The starting design is a nanobody set against a plasmid stabilization system protein from Leptonema illini. All the structures here are computed models, and every effect on binding is predicted from them rather than measured.

Target sequence: MKRYKFGEHARQELILTTKGYRAISASLSRRFVKEFQATLSTIRQFPEIGVQSYGGAQKFHLDVFKYTIVYIVLDDIVHIVAVAPQRKKPGYWKDRLRNIHQ

Starting nanobody: QVQLVESGGGLVQAGGSLRLSCAASGSTSSINANGWYRQAPGKERELVAAISSNGRAIYYADSVKGRFTISRDNAKNTVYLQMNSLKPEDTAVYYCAALDRVTARLYWGQGTQVTVSS

Predicted structure:
Amino acid sequence: MKRYKFGEHARQELILTTKGYRAISASLSRRFVKEFQATLSTIRQFPEIGVQSYGGAQKFHLDVFKYTIVYIVLDDIVHIVAVAPQRKKPGYWKDRLRNIHQ
Amino acid sequence: QVQLVESGGGLVQAGGSLRLSCAASGSTSSINANGWYRQAPGKERELVAAISSNGRAIYYADSVKGRFTISRDNAKNTVYLQMNSLKPEDTAVYYCAALDRVTARLYWGQGTQVTVSS
């Protein structure tokens, strides 16, 4: 299972999303975190399974929650680029790729 | 606590087909993804195909794209690998694997031999 790192913006997106669900209910927040962790473990075990996207990034949808994990594999590390709500403009995360290559 | 049993391997002539099955038992509700790996003599084990538990995300290695199809039947807790247009280079021991989201561990079957003769 590959190592992983959160980009700065992706970490913020995960924190804010989790807090948003917590404000609705603790149960909803726990379900989101569990599904997110399960999805991340699938990516870490089978990083090739995500749909190819811009700039070598890949996308993998959560099953129940309407979010997508955007990631790129560099030097055997899974870099999480975005925790993207599906309603958001496609590719809004593209500029974040410059920070990972540095 | 997940046990995996492969079946359907054997000897087949080049151009032929085989269907591998991977039956899962035990605590199967926490399986999040499945993979098929193969290992030829003197080579490293390699991922051939993977499928997510909801069946929506699928990966194939370039060497098998268009010839192999991974699928799952959740009612039977079984994952399949349909192998068509087989080549001698496909000769290997094939292993199924299951990723358990609770333990974050990859569980392995015992393997099934596939031999493709010219």

Residues are numbered sequentially along each chain, with no antibody scheme applied. The nanobody gathers around the target's F46, which meets A33 of CDR1, A50 of CDR2 and the framework residues Y37 and L47. On one side, CDR2 lays A57 against target I49 and F60, rests Y59 on target E48 and I49, and hydrogen-bonds through N54 to target D63. On the other lies a target helix bearing A38, S41, T42 and Q45, held by N32 of CDR1 and by L99, R101 and L106 of CDR3.

## Round 1: A50F

With A50F, the binder may well bind the target far less avidly. The alanine's methyl group in CDR2 sits against target F46, and with phenylalanine there the model cannot place the nanobody reliably. The likely trouble is a lack of room for another ring.

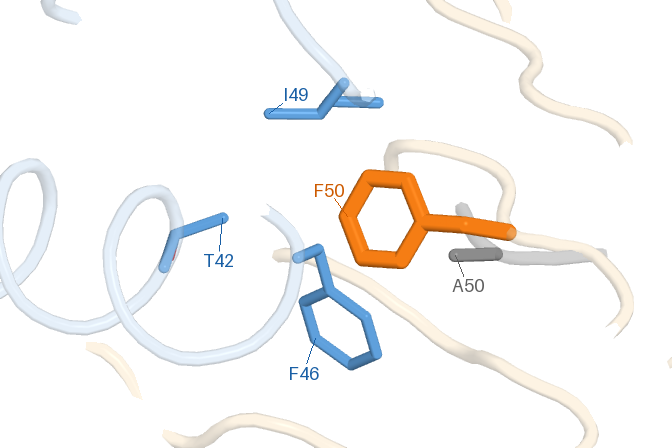
A50F near target T42, F46 and I49, with the old side chain gray, the new one orange and target residues blue. Throughout, dashed lines are the polar contacts of just the one model drawn; only those that persist from model to model count as bonds in the text.

## Round 2: A57F+L106N

The A57F+L106N mutant is expected to bind much less avidly than the working design, still the starting sequence. Binder A57 lay against target I49 and F60, and binder L106 against target Q45. One replacement adds bulk and the other makes a greasy side chain polar, but with no dependable pose and both changed together, neither can be singled out.

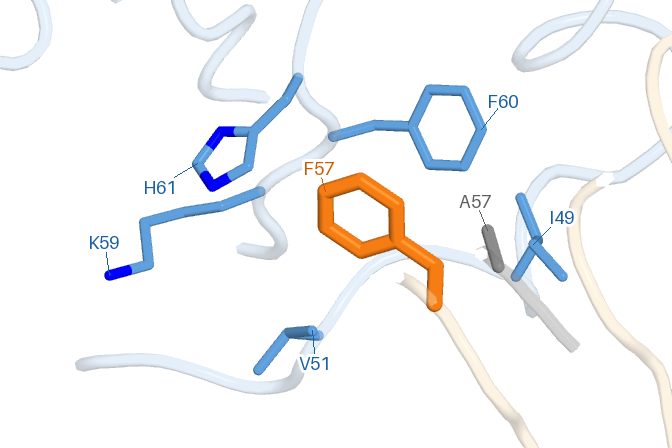
A57F with target I49, V51, K59, F60 and H61.

## Round 3: L99S

As a variant of the working design, L99S is predicted to be a far weaker binder. This CDR3 leucine covers S41, T42 and Q45 on the target helix, and the serine variant finds no convincing placement. Serine is probably too short and polar to cover that surface.

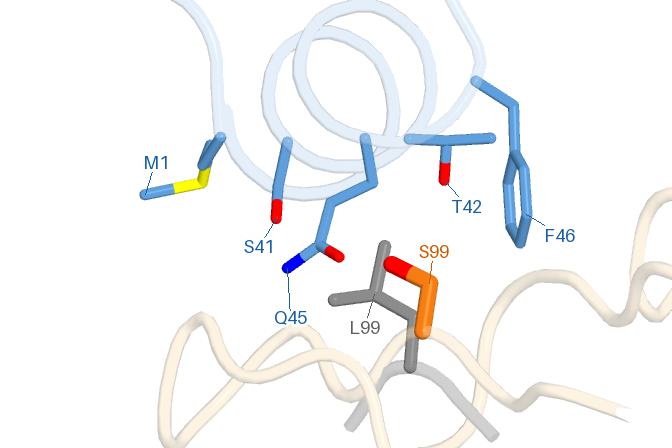
L99S with target M1, S41, T42, Q45 and F46.

## Round 4: A50I+I58E

As a result of A50I+I58E, a great deal of predicted affinity is lost. In CDR2, A50 touched target F46 while I58 only grazed target I49, and the variant's docking is uncertain. A branched side chain could crowd F46, or a new charge could sit poorly near I49; the pair does not separate these possibilities.

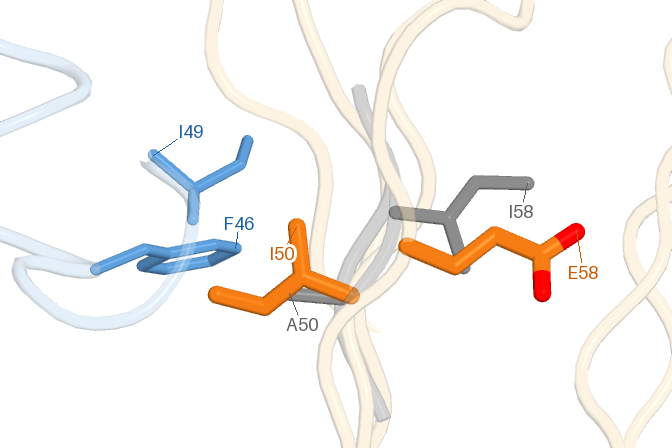
A50I+I58E with target F46 and I49.

## Round 5: Y59N+L106P

Engineered into the working design, Y59N+L106P greatly loosens modelled binding. The binder gives up the ring that lay on target E48 and I49 and the leucine beside target Q45, and no trustworthy pose emerges. Lost surface could be responsible, as could proline's constraint on the CDR3 backbone.

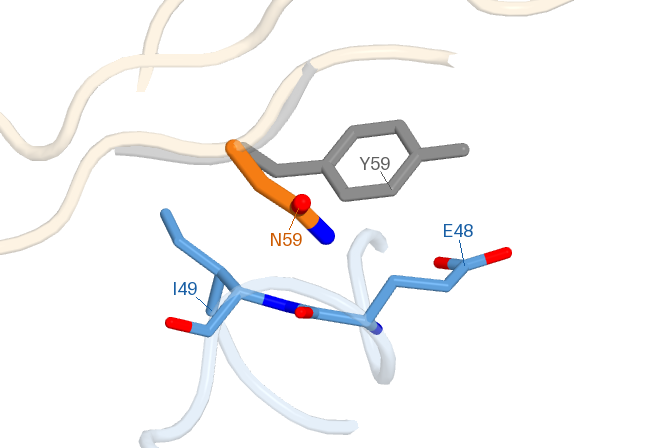
Y59N with target E48 and I49, the variant laid onto the earlier design's pose.

## Round 6: N34L

For N34L, the computed verdict on binding is strongly unfavorable. N34 of CDR1 only brushes target F46, and the leucine variant cannot be placed with confidence, so the contacts do not explain the loss. The asparagine may support the nanobody's own structure. The starting sequence remains the working design.

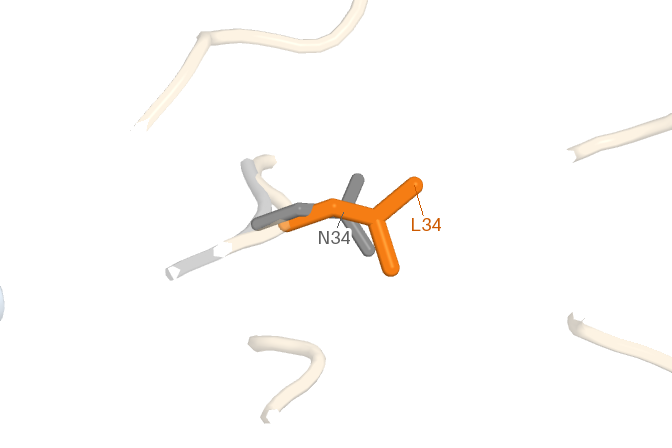
N34L, laid onto the earlier design's pose, with no target residue close enough to draw.

## Round 7: S52T+A104L

With S52T+A104L, the binder is predicted to hold the target more avidly. In CDR2, S52 only skimmed target I49 and F60, whereas threonine, with its extra methyl, settles against F60. In CDR3, A104 grazed target M1, and leucine makes only glancing contact with M1 and S41.

Elsewhere, binder Y37 gains a hydrogen bond to target Q45, while binder N32, N54 and L99 lose their packing against target A38, D63 and Q45 respectively. The threonine contact is a plausible contributor, but this round cannot divide the credit. Both replacements enter the working design.

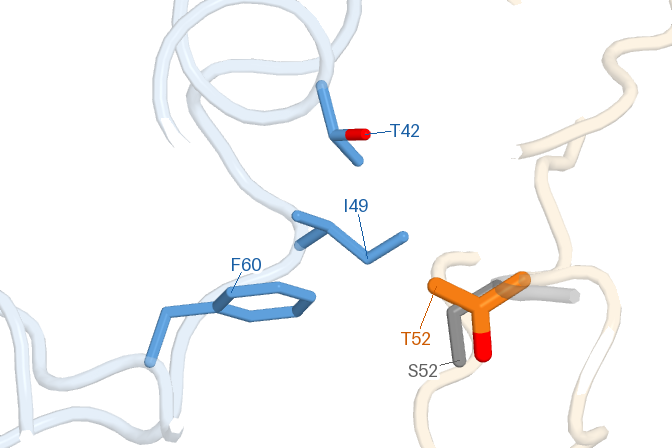
S52T with target T42, I49 and F60.

## Round 8: Y59N

The Y59N mutant is expected to bind far less avidly than the new working design. Asparagine at this CDR2 position still meets target E48 and I49, so the partners alone do not explain the drop. Presumably a small amide cannot cover them as a broad ring does. This replacement may therefore also account for some of the loss in round 5.

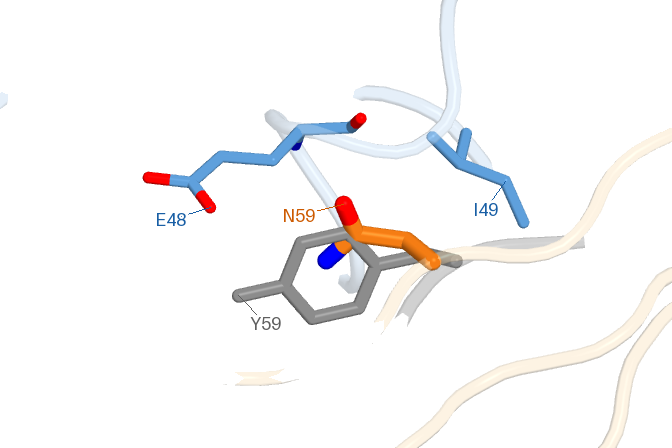
Y59N with target E48 and I49.

## Round 9: L99F

As a variant of the working design, L99F is a weaker binder in the model. Binder L99 now rests on target S41 and T42; phenylalanine keeps those and reaches M1, Q45 and F46 too, but the hydrogen bond from binder Y37 to target Q45 disappears. The ring may be disturbing its neighbors. Taken with the serine result, this suggests a site suited to leucine's intermediate size, and leucine stays.

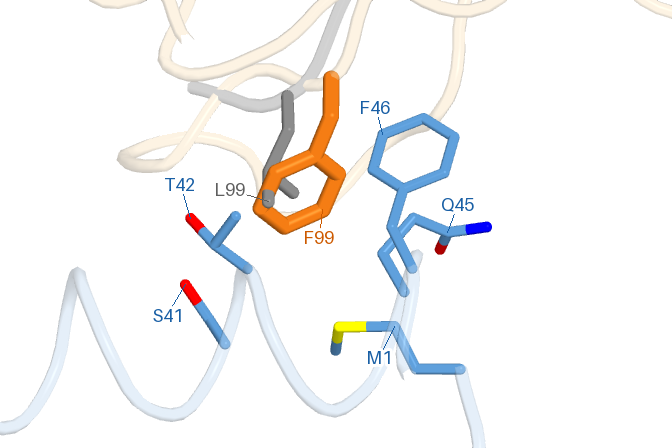
L99F with target M1, S41, T42, Q45 and F46.

## Round 10: N32Y

As a result of N32Y, computed affinity falls sharply. The CDR1 asparagine hydrogen-bonds to target T42 and to the backbone of target A38. Tyrosine keeps the backbone bond and leans on A38, but loses the T42 bond, and binder R101 loses its hold on A38. A rigid ring seems to cost a polar interaction here without supplying a useful substitute.

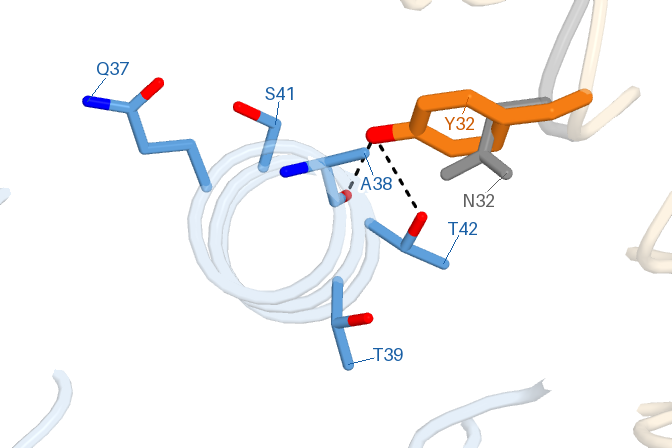
N32Y with target Q37, A38, T39, S41 and T42.

## Round 11: N32K

Engineered into the working design, N32K tightens predicted binding. Lysine gives up the asparagine's hydrogen bonds to the target helix and forms a salt bridge with target D63. Binder R101 leaves target A38 to pair with D63 as well, binder R56 loses its own bridge to that aspartate, and binder L104 comes to rest on target Q37 and A38.

A long, flexible, positive side chain suits the carboxylate, and the gain probably reflects this whole rearrangement. K32 is carried forward.

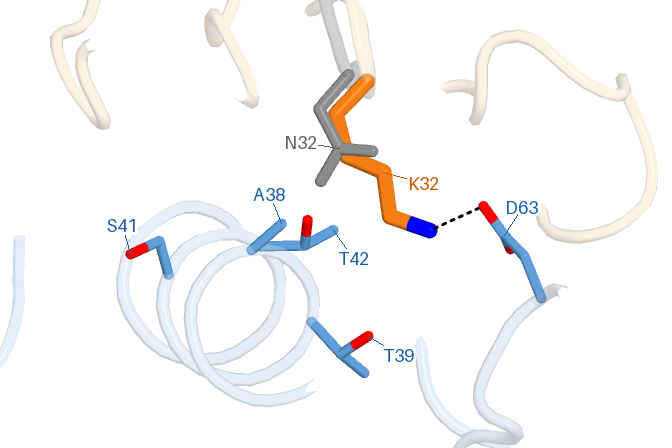
N32K with target A38, T39, S41, T42 and D63.

## Round 12: N54P

For N54P, the predicted effect on binding is unfavorable. At this stage N54 of CDR2 only grazes target D63, and proline makes no lasting contact with the target. So small a change in contact explains little; proline's restricted backbone may fit the loop poorly.

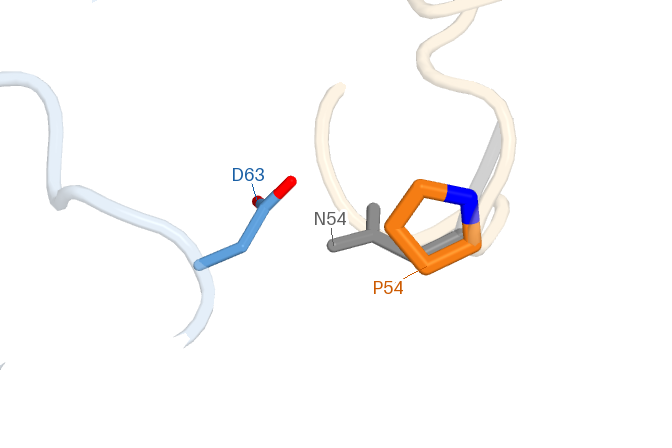
N54P with target D63.

## Round 13: L104A

With L104A, the binder is expected to hold the target less avidly. The CDR3 leucine lay on target Q37 and A38, while the restored alanine merely brushes M1 and S41. A new hydrogen bond from binder Y59 to target E48 does not make up the difference. This isolates a contribution from L104, probably through covering the helix, although only in a design that already has K32.

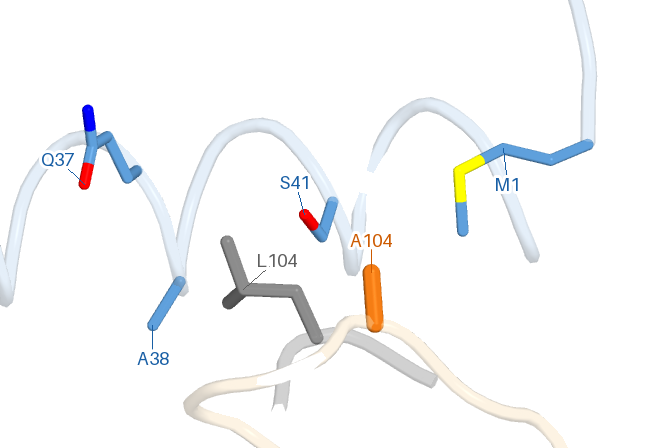
L104A with target M1, Q37, A38 and S41.

## Round 14: R101Y+L104N

The R101Y+L104N mutant should, by prediction, bind less avidly than the working design. In CDR3, tyrosine trades the arginine's salt bridge with target D63 for contact with K34, Q37 and A38. Asparagine leaves the leucine's place on target Q37 and A38, touching M1 and hydrogen-bonding to S41.

Binder K32 also loses target D63, while binder R56 regains it and binder L99 returns to target Q45. The new contacts seem a poor exchange for the old, though neither replacement can be blamed alone.

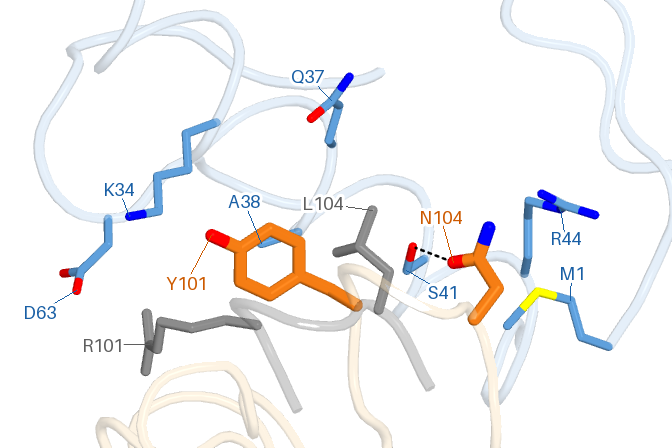
R101Y+L104N with target M1, K34, Q37, A38, S41, R44 and D63.

## Round 15: K32S

As a variant of the working design, K32S is modelled as a much weaker binder. Serine loses the salt bridge to target D63 and scarcely reaches target T42. The rearrangement of round 11 reverses: binder R101 goes back to target A38, binder R56 takes over at D63, and binder L104 lifts off target Q37 and A38. Serine offers neither lysine's charge nor the hydrogen bonds asparagine made, which may explain the size of the loss.

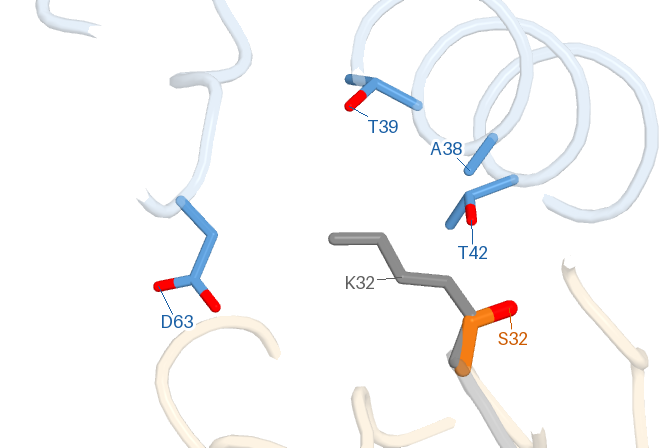
K32S with target A38, T39, T42 and D63.

## Round 16: A57Y

As a result of A57Y, predicted affinity is gained. Tyrosine at this CDR2 position keeps alanine's contacts with target I49 and F60, extends to V51, and hydrogen-bonds to the backbone of target H61. There appears to be room here for a ring to cover hydrophobic side chains while a polar group meets the strand.

Y57 joins the working design. This casts some suspicion on L106N in round 2, though that background was different and phenylalanine lacks the hydroxyl.

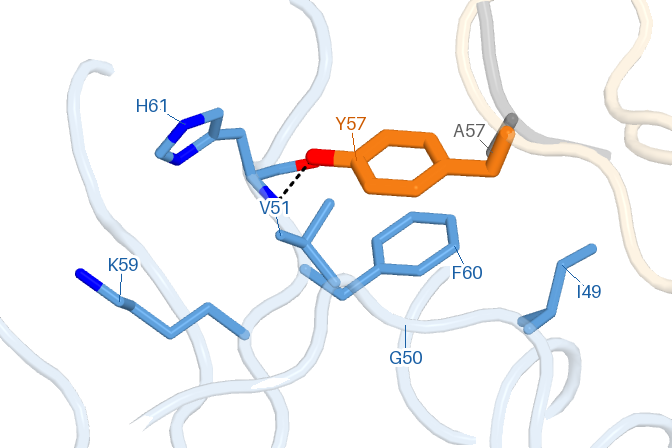
A57Y with target I49, G50, V51, K59, F60 and H61.

## Round 17: A50L

Engineered into the working design, A50L severely loosens computed binding. Leucine keeps alanine's contact with target F46 and adds I49, but its surroundings shift. Binder L47 slides from target F46 to E48, binder Y37 loses its hydrogen bond to target Q45, and binder L99 leaves target S41.

New contacts from binder K32 to target T42 and from binder T52 to target I49 do not compensate. As with phenylalanine, and perhaps isoleucine, extra bulk at this CDR2 position probably spoils the fit around F46.

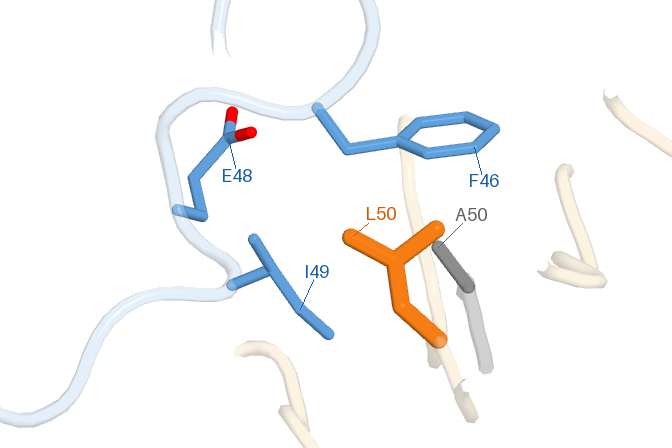
A50L with target F46, E48 and I49.

## Round 18: N54G

For N54G, the predicted effect on binding is about neutral. In the current working design, N54 of CDR2 hydrogen-bonds to target D63, whereas glycine has no persistent contact. That bond seems dispensable, perhaps because binder K32 and R101 already engage the aspartate. It also suggests that proline's cost came from the backbone. The working design keeps N54.

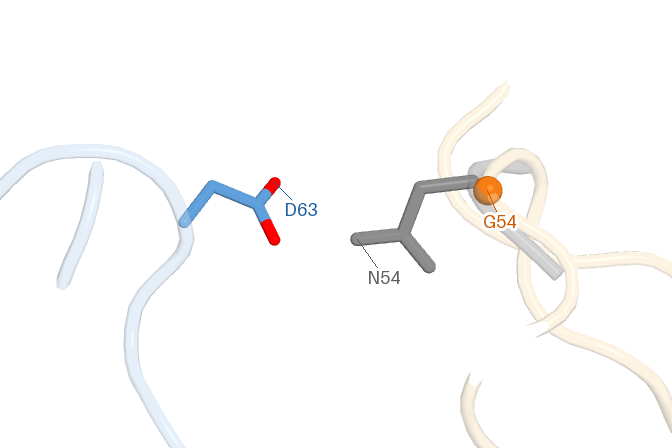
N54G with target D63.

## The resulting design

The best design overall is N32K+S52T+A57Y+A104L. It is predicted to bind far better than the start, and its interface is modelled with confidence.

Final nanobody: QVQLVESGGGLVQAGGSLRLSCAASGSTSSIKANGWYRQAPGKERELVAAITSNGRYIYYADSVKGRFTISRDNAKNTVYLQMNSLKPEDTAVYYCAALDRVTLRLYWGQGTQVTVSS

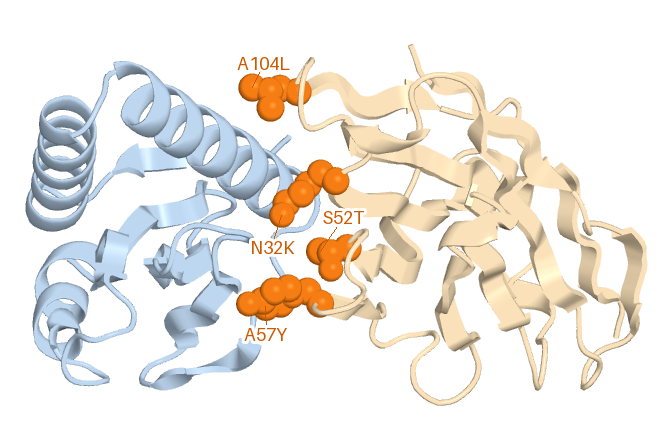
The whole final complex, with the target pale blue, the binder pale orange and the side chains that differ from the start as orange spheres.

The predictions favor a close fit around target F46, made by binder A33, Y37, L47 and A50, with position 50 kept small and Y37 hydrogen-bonded to target Q45. Over the target's E48, I49, V51 and F60, they favor tyrosines at binder positions 57 and 59. Threonine at 52 fits alongside them, though its contribution was never isolated. Target D63 is best met by long, positive side chains at binder 32 and 101, and the target helix by leucines at binder 99 and 104. The case for binder R101 and L106 is less direct, since each was replaced only as part of a pair.

In the binder, the predictions argue against bulk at 50, serine or an aromatic ring at 32 or 99, shrinking 59 or 104, leucine at 34, and proline at 54, where glycine is tolerated. They favor a larger side chain where the target appears to have room, as at 57, and disfavor one whose added contacts unsettle the fit around target Q45 and F46.